User: The target is an AsnC family transcriptional regulator, with this sequence: MSNQALAERVHTSPPTCLRRVKRLHDAGLIERQVAILNPQRMAEVIGHGLTAIVEITLDRQDTGALEMFEARVADDFSVQQCYRVSPGPDFCLVVHAKDMPDYQAITQRLFTSDANVRNVKAFFSVKRSKFGAELPLR

The starting minibinder is: ESNQAIFFAQYANRAGSEEEVLRRAQQFLDFIESQRRFGGYNEAEYQQAREELRQAAEEALKRFQ

Modelled complex:
């Protein structure tokens, strides 16, 4: 979230918001700051990518098995988000790939190569209608 | 029209040539086979996905005729 976007959410000016952001950071309330890239403008530079929402079901679902899966995906930059979910599958991931062959390579190295992964179901994003991480502070 | 059909159409329509449409259609066939193999599709879903892909590819190919 940019400082301008945060200022609009809390109704303060950008310079005042910058000082308040530093106080939030020092208090440990900000996990991290990131830029959200414009996907259409990035497509002009590096081409269109694919976003997949991927449901994963494991055979063994004990805490150790769940943590092993989470550790496996944590270091892969193609996995943008990983949620342990219920009910239904064990995890819901957000994966970015540059094209379909890249997506297949990602699933091969992370999921189908893992003997504990029973099911891999993908839903490709057709339209990103809303994307954000803003907390509703009001 | 299903979101899957829309996705196939979008990917196929980004192709700049007839050859690239066919290449992308093959990439989607590989994906559909993977979904059947790993439990994501039952037989009806598999057949529906193949038909949606065929239709999207045919429509995309019209751009080059």
């Amino acid at each position: 979230m940019s400082n301008q976007a945060l200022a609009e959410r809390v109704h303060t000016s950008p310079p005042t918001c910058l000082r308040r952001v530093k106080r939030l950071h020092d208090a440990g309330l900000i996990e991290r700051q990131v830029a959200i890239l414009n996907p259409q403008r990035m497509a002009e530079v590096i081409g269109h990518g694919l976003t997949a929402i991927v449901e994963i079901t494991l055979d063994r679902q004990d805490t150790g098995a769940l943590e092993m899966f989470e550790a496996r995906v944590a270091d892969d930059f193609s996995v943008q988000q990983c949620y342990r979910v219920s009910p239904g599958p064990d995890f819901c991931l957000v994966v970015h790939a540059k094209d379909m062959p890249d997506y297949q390579a990602i699933t091969q190295r992370l999921f189908t190569s893992d003997a504990n992964v029973r099911n891999v179901k993908a839903f490709f994003s057709v339209k990103r209608s809303k994307f954000g991480a803003e907390l509703p502070l009001r | 029209e299903s979101n899957q059909a829309i996705f196939f159409a979008q990917y196929a329509n980004r192709a700049g040539s007839e050859e690239e449409v066919l290449r992308r259609a093959q990439q989607f066939l590989d994906f559909i086979e993977s979904q059947r193999r790993f439990g994501g599709y039952n037989e009806a879903e598999y057949q529906q996905a193949r038909e949606e892909l065929r239709q999207a590819a045919e429509e995309a190919l019209k751009r080059f005729q």

All structures and binding effects here are computed rather than measured. If I introduce F28->I in the binder, does predicted binding go down?

Expert: No, it goes up, and this design becomes the baseline. F28, in helix 2, rests against target M100, while I28 has no lasting contact with the target. Elsewhere, the backbone of binder D30 gains a hydrogen bond to target Q104, and binder Q35 gains one to the backbone of target A122. Removing the bulky ring may let the helix settle more favorably.

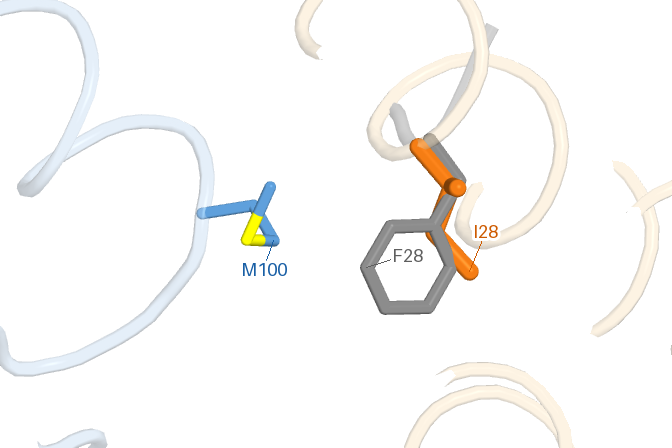
F28->I beside target M100, with the old side chain in gray, the new one in orange and target residues in blue. Only one of the repeated predictions is pictured each time, with dashes for its possible hydrogen bonds; the text follows the consensus of the predictions, so the two can differ.

User: Is predicted binding lower or higher after Q35->F?

Expert: Much lower, so the baseline stays. Q35, in helix 2, hydrogen-bonds to the backbone of target A122, in a strand. A phenylalanine side chain cannot make that bond, which may be part of the problem, but the variant's placement is too uncertain to show new contacts.

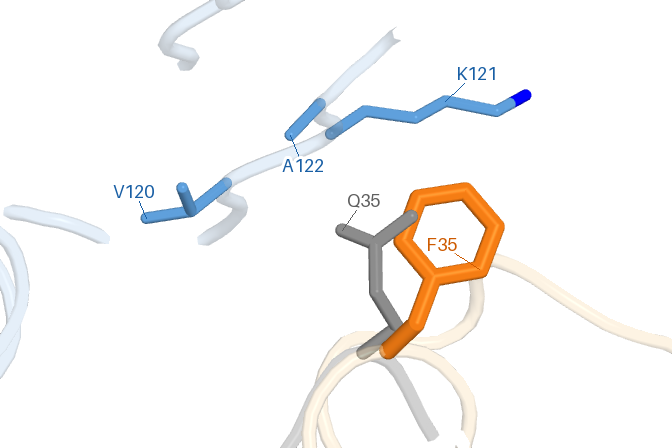
Q35->F with target V120, K121 and A122.

User: Would F7->L, Q35->E and F38->Y together make the binder better?

Expert: Probably not; the prediction is far worse, and they are dropped. In the baseline, F7 in helix 1 nestles against target L50, M100, F124 and V126, while F38 in helix 2 touches target T112 and bonds backbone to backbone with target V120. The changes shrink one ring, add a hydroxyl to the other and remove Q35's hydrogen-bond donor. With no reliable model of the complex, the blame cannot be divided.

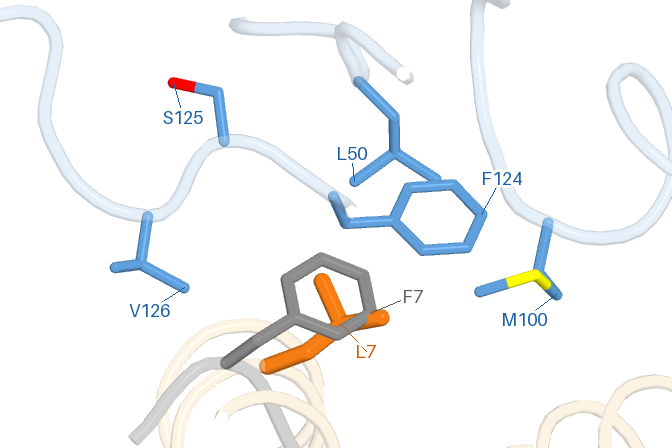
F7->L with target L50, M100, F124 and V126.

User: Is the variant with Q10->K and Y11->I predicted to bind less well than the baseline?

Expert: Yes, less well, so neither is kept. Both sit in helix 1. Q10 only grazes target V126, whereas K10 hydrogen-bonds to its backbone. Y11 lies against target L50 and M100 and hydrogen-bonds to the M100 backbone, but I11 keeps only the nonpolar contact with M100. Losing tyrosine's reach and hydroxyl may outweigh the new bond, though the changes are not separated here.

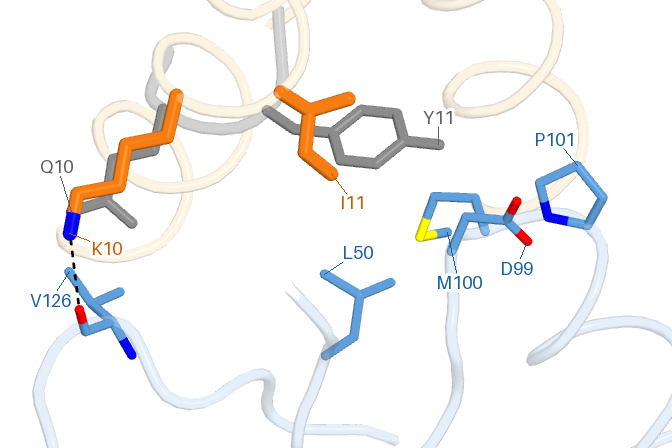
Y11->I and Q10->K with target L50, M100 and V126.

User: If Q27->F and E45->N were adopted, would they be worth keeping?

Expert: No, predicted binding declines sharply. In the baseline, Q27 in helix 2 leans on target P101, and E45 in helix 3 forms a salt bridge with target K121. Neutral asparagine cannot supply that charge pairing, and phenylalanine adds bulk at position 27. Either could matter, and the variant has no dependable placement to inspect.

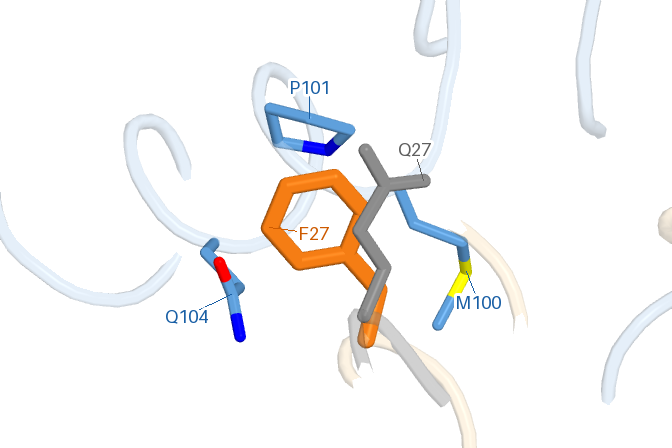
Q27->F with target M100, P101 and Q104.

User: If I introduce N3->E, F38->R and E45->D, does predicted binding go down?

Expert: Yes, it drops steeply, and the baseline stands. N3, in helix 1, only brushes target V126. Arginine replaces a nonpolar ring near target T112 with a charge, and aspartate keeps E45's charge but has less reach toward target K121. These are only possible causes, since the model cannot settle on how this variant docks.

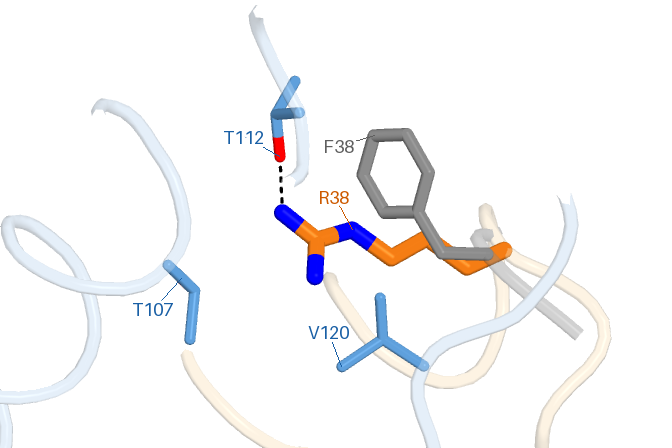
F38->R with target T107, T112 and V120.

User: Is predicted binding lower or higher after R14->L?

Expert: Neither; it is essentially the same, and R14 stays. This helix 1 residue lies against target H48, in a loop, and leucine does too. The contact seems to need some side-chain bulk more than a positive charge.

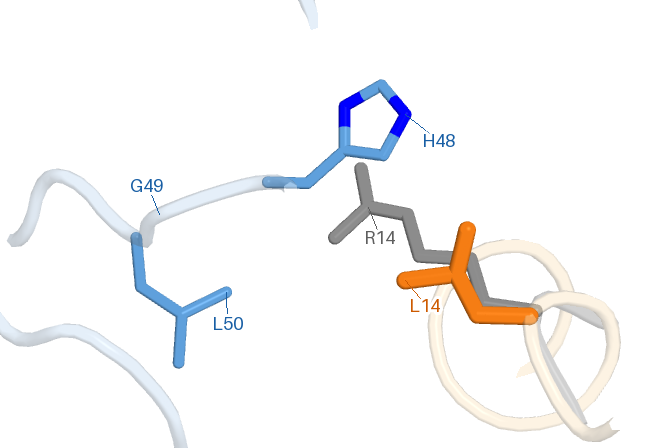
R14->L with target H48, G49 and L50.

User: Would Q35->L make the binder better?

Expert: Probably not; it is predicted to be far worse and is discarded. L35 touches target V120 but gives up the hydrogen bond to the target A122 backbone. Binder F31 also loses contact with A122, while binder Q10 moves against target V126. Together with the phenylalanine result, this suggests that nonpolar contact is a poor substitute for glutamine's bond to the strand.

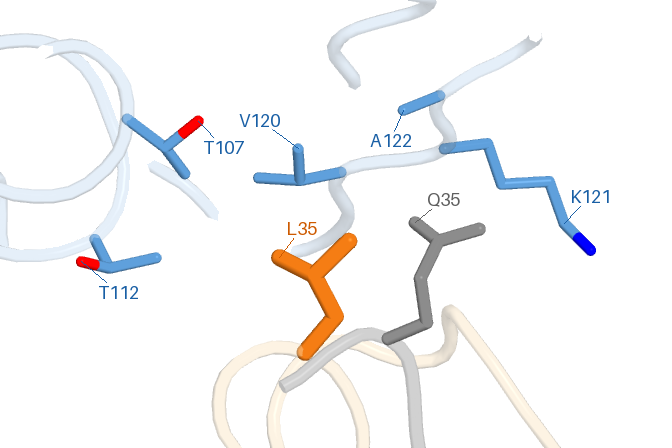
Q35->L with target V120, K121 and A122.

User: Is the variant with A12->L and F38->L predicted to bind less well than the baseline?

Expert: No, it is predicted to bind better, and both changes enter the baseline. Position 12, in helix 1, has no persistent target contact with either residue. L38 keeps the backbone pairing with target V120, and its side chain now rests on V120 instead of target T112. Binder Q10 also gains contact with target V126. Leucine may fit the strand more snugly, but an indirect contribution from L12 cannot be excluded.

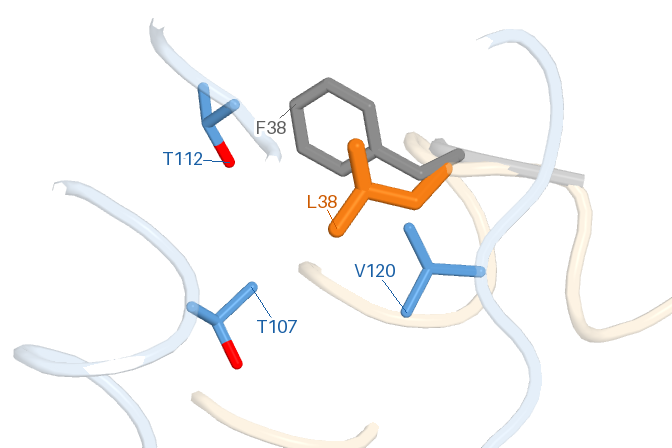
F38->L with target T107, T112 and V120.

User: If L38->M were adopted, would it be worth keeping?

Expert: Not especially; predicted binding barely changes, so L38 remains. Methionine preserves both the backbone hydrogen bond and the side-chain contact with target V120. Either medium-sized nonpolar residue appears to serve.

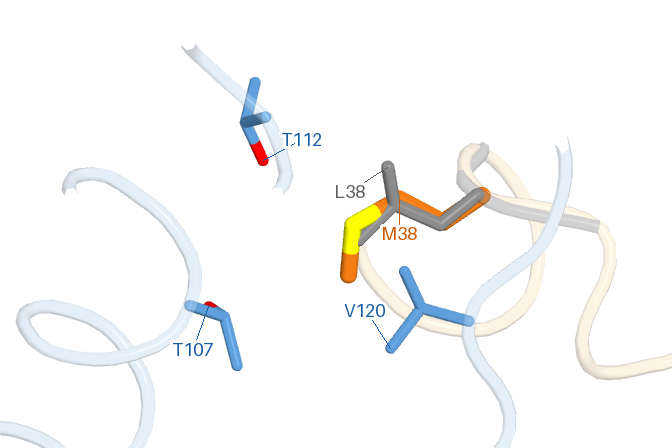
L38->M with target T107, T112 and V120.

User: If I introduce D30->L, S34->N and Q35->Y, does predicted binding go down?

Expert: Yes, by a lot, and none is carried forward. All are in helix 2. Position 30 trades its backbone hydrogen bond to target Q104 for a glancing touch, and position 34 loses its faint contact with Q104. Y35 still meets target K121, bonds to the target A122 backbone and now lies against A122. However, binder F31 loses A122, and binder L38 loses both its bond and its contact with target V120, while binder F7 gains target V126. A bond at position 35 is apparently not enough if its neighbors are displaced.

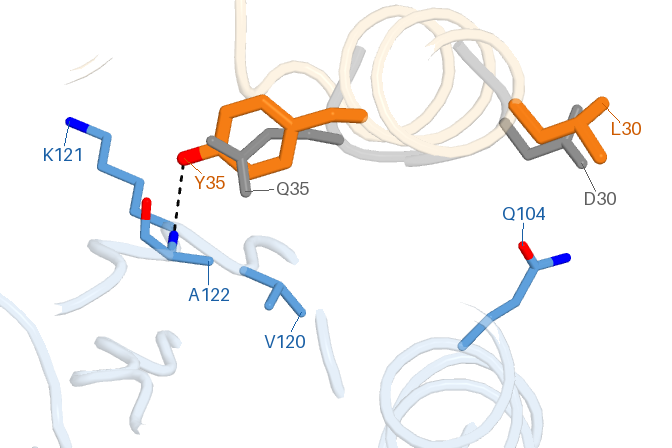
Q35->Y and D30->L with target Q104, V120, K121 and A122.

User: Is predicted binding lower or higher after Y11->V?

Expert: Lower, so Y11 stays. Valine only skims target L50, and both the contact with target M100 and the bond to its backbone disappear. Binder Q35 also loses target K121, although binder F7 gains target V126. This isolated change supports the idea that a short, branched side chain cannot replace tyrosine's ring and hydroxyl.

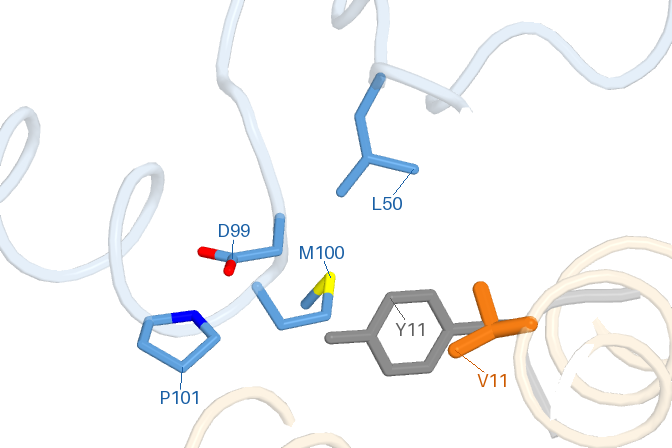
Y11->V with target L50, D99, M100 and P101.

User: Would E45->Q make the binder better?

Expert: Probably not; the prediction is worse, and E45 is retained. Glutamine has nearly the same shape but no charge, and the salt bridge to target K121 fades to a marginal contact. Binder Q35 also loses its contact with K121 and its bond to target A122. The charge pair may help hold this whole stretch of the interface in position.

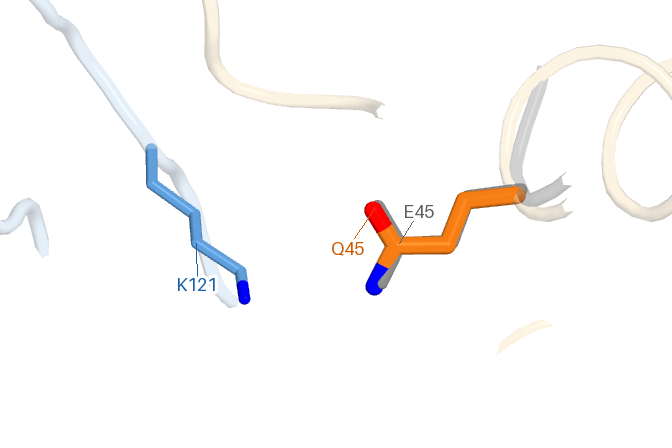
E45->Q with target K121.

User: Is the variant with Q10->V, F31->W and G40->D predicted to bind less well than the baseline?

Expert: Yes, far less well, so it is set aside. Q10 by now touches target V126 and bonds to its backbone, and V10 does neither. F31, in helix 2, sits among target M100, Y103, A122 and F124, while the larger W31 exchanges A122 for target Q104. In the binder's loop, G40 grazes target V120 and K121, whereas D40 hydrogen-bonds to target N119. Binder R14 gains a bond to the target G49 backbone, but binder D30 loses its bond to Q104, and binder Q35 loses K121 and A122. Tryptophan may push helix 2 out of place, though any of the changes could contribute.

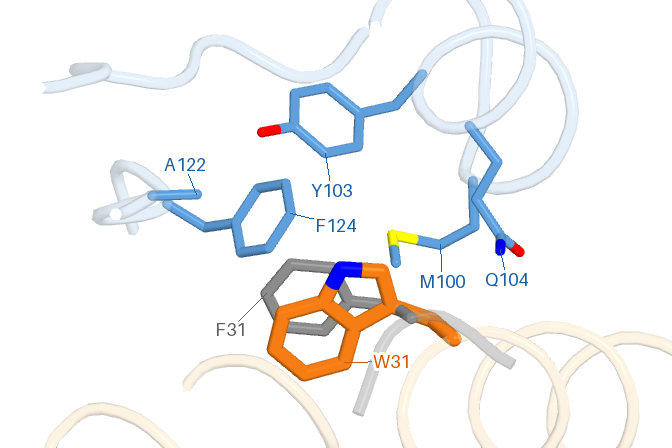
F31->W with target M100, Y103, Q104, A122 and F124.

User: If F7->K and Y11->W were adopted, would they be worth keeping?

Expert: No, predicted binding falls heavily. Both original residues cover target L50 and M100, and F7 also reaches target F124. Lysine would bring a charge into this nonpolar patch, and tryptophan is bulkier than tyrosine and lacks its hydroxyl. These remain inferences, because the variant finds no trustworthy bound arrangement.

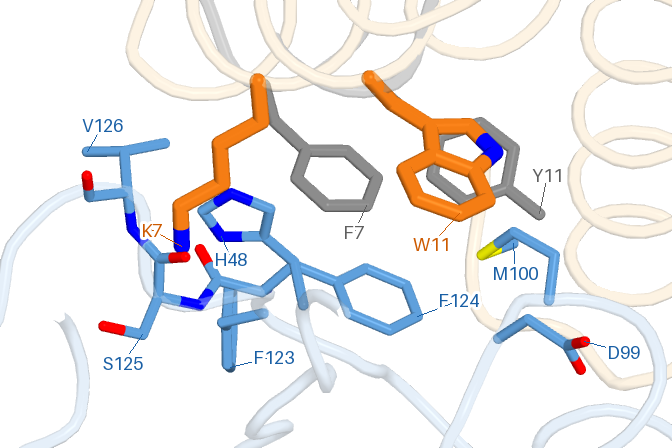
F7->K and Y11->W, laid onto the earlier design's pose, with target M100, F124 and V126.

User: If I introduce E1->M, E18->R and I28->L, does predicted binding go down?

Expert: No, it goes up, and this design is the new baseline. Position 1, at the chain's start, and position 18, in helix 2, make no sustained target contact before or after. L28 restores contact with target M100, perhaps reaching it without phenylalanine's bulk. Binder F7 gains target V126, and a hydrogen bond to target N119 passes from the backbone of binder G39 to that of L38. L28 is the most visible explanation, but the credit belongs to the set.

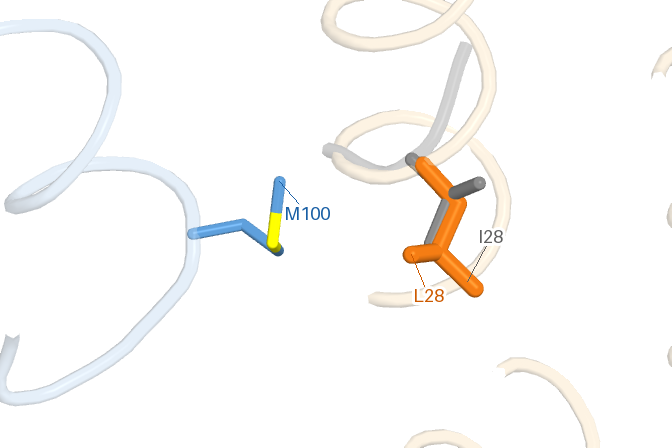
I28->L with target M100.

User: Is predicted binding lower or higher after R14->F, Q35->K and E45->I?

Expert: Much lower, so the baseline is unchanged. F14 still lies against target H48 but lacks the hydrogen bond that R14 now makes to it. K35 and I45 both disengage, giving up target K121 and A122, and K35 may be repelled by K121. Binder D30 loses its bond to target Q104, and binder F31 loses target Y103 and A122, while binder Y11 gains target D99. Earlier single changes make positions 35 and 45 the likelier causes.

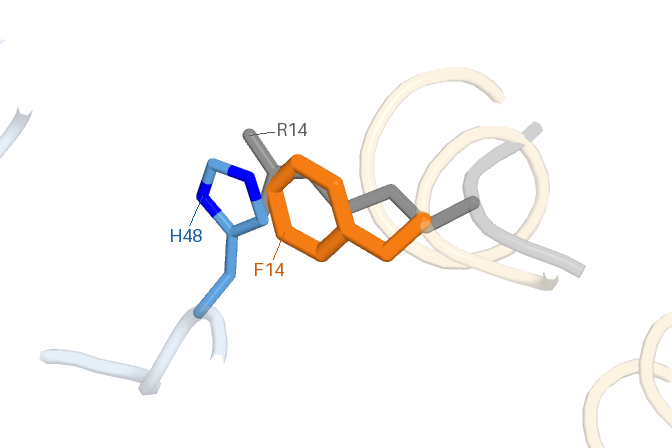
R14->F with target H48.

User: Which design is best overall?

Expert: The one carrying E1->M, A12->L, E18->R, F28->L and F38->L. It is predicted to bind far better than the start, with a confidently modelled interface.

Its sequence is: MSNQAIFFAQYLNRAGSREEVLRRAQQLLDFIESQRRLGGYNEAEYQQAREELRQAAEEALKRFQ

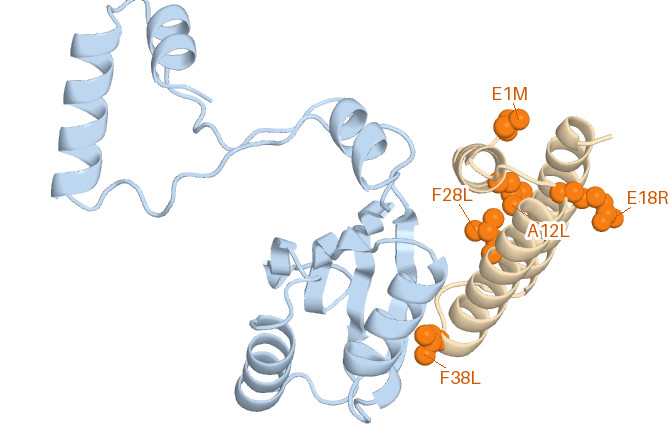
The whole final complex, with the target in pale blue, the binder in pale orange and side chains that differ from the start as orange spheres.

User: What does this target want from a binder?

Expert: The predictions favor nonpolar cover for the patch around target L50, M100, Y103 and F124, supplied by binder F7, Y11, L28 and F31. Y11 also bonds to the target backbone, and smaller branched residues there fare worse. The support for F7 and F31 is less direct, since they change only alongside other residues.

Along the target strand from N119 to A122, the predictions favor glutamine at binder position 35 for the A122 backbone, glutamate at 45 for K121, and leucine or methionine at 38, with its backbone paired to V120. Around the edges, binder I6 and Q10 meet target V126, binder Q27 meets target P101, and the backbone of binder D30 bonds to target Q104. Binder position 14 accepts arginine or leucine against target H48.

The clearest things to avoid are a nonpolar residue at position 35, loss of the charge at 45 and a small side chain at 11. With less certainty, the predictions also argue against a charge at 7 or extra bulk at 31.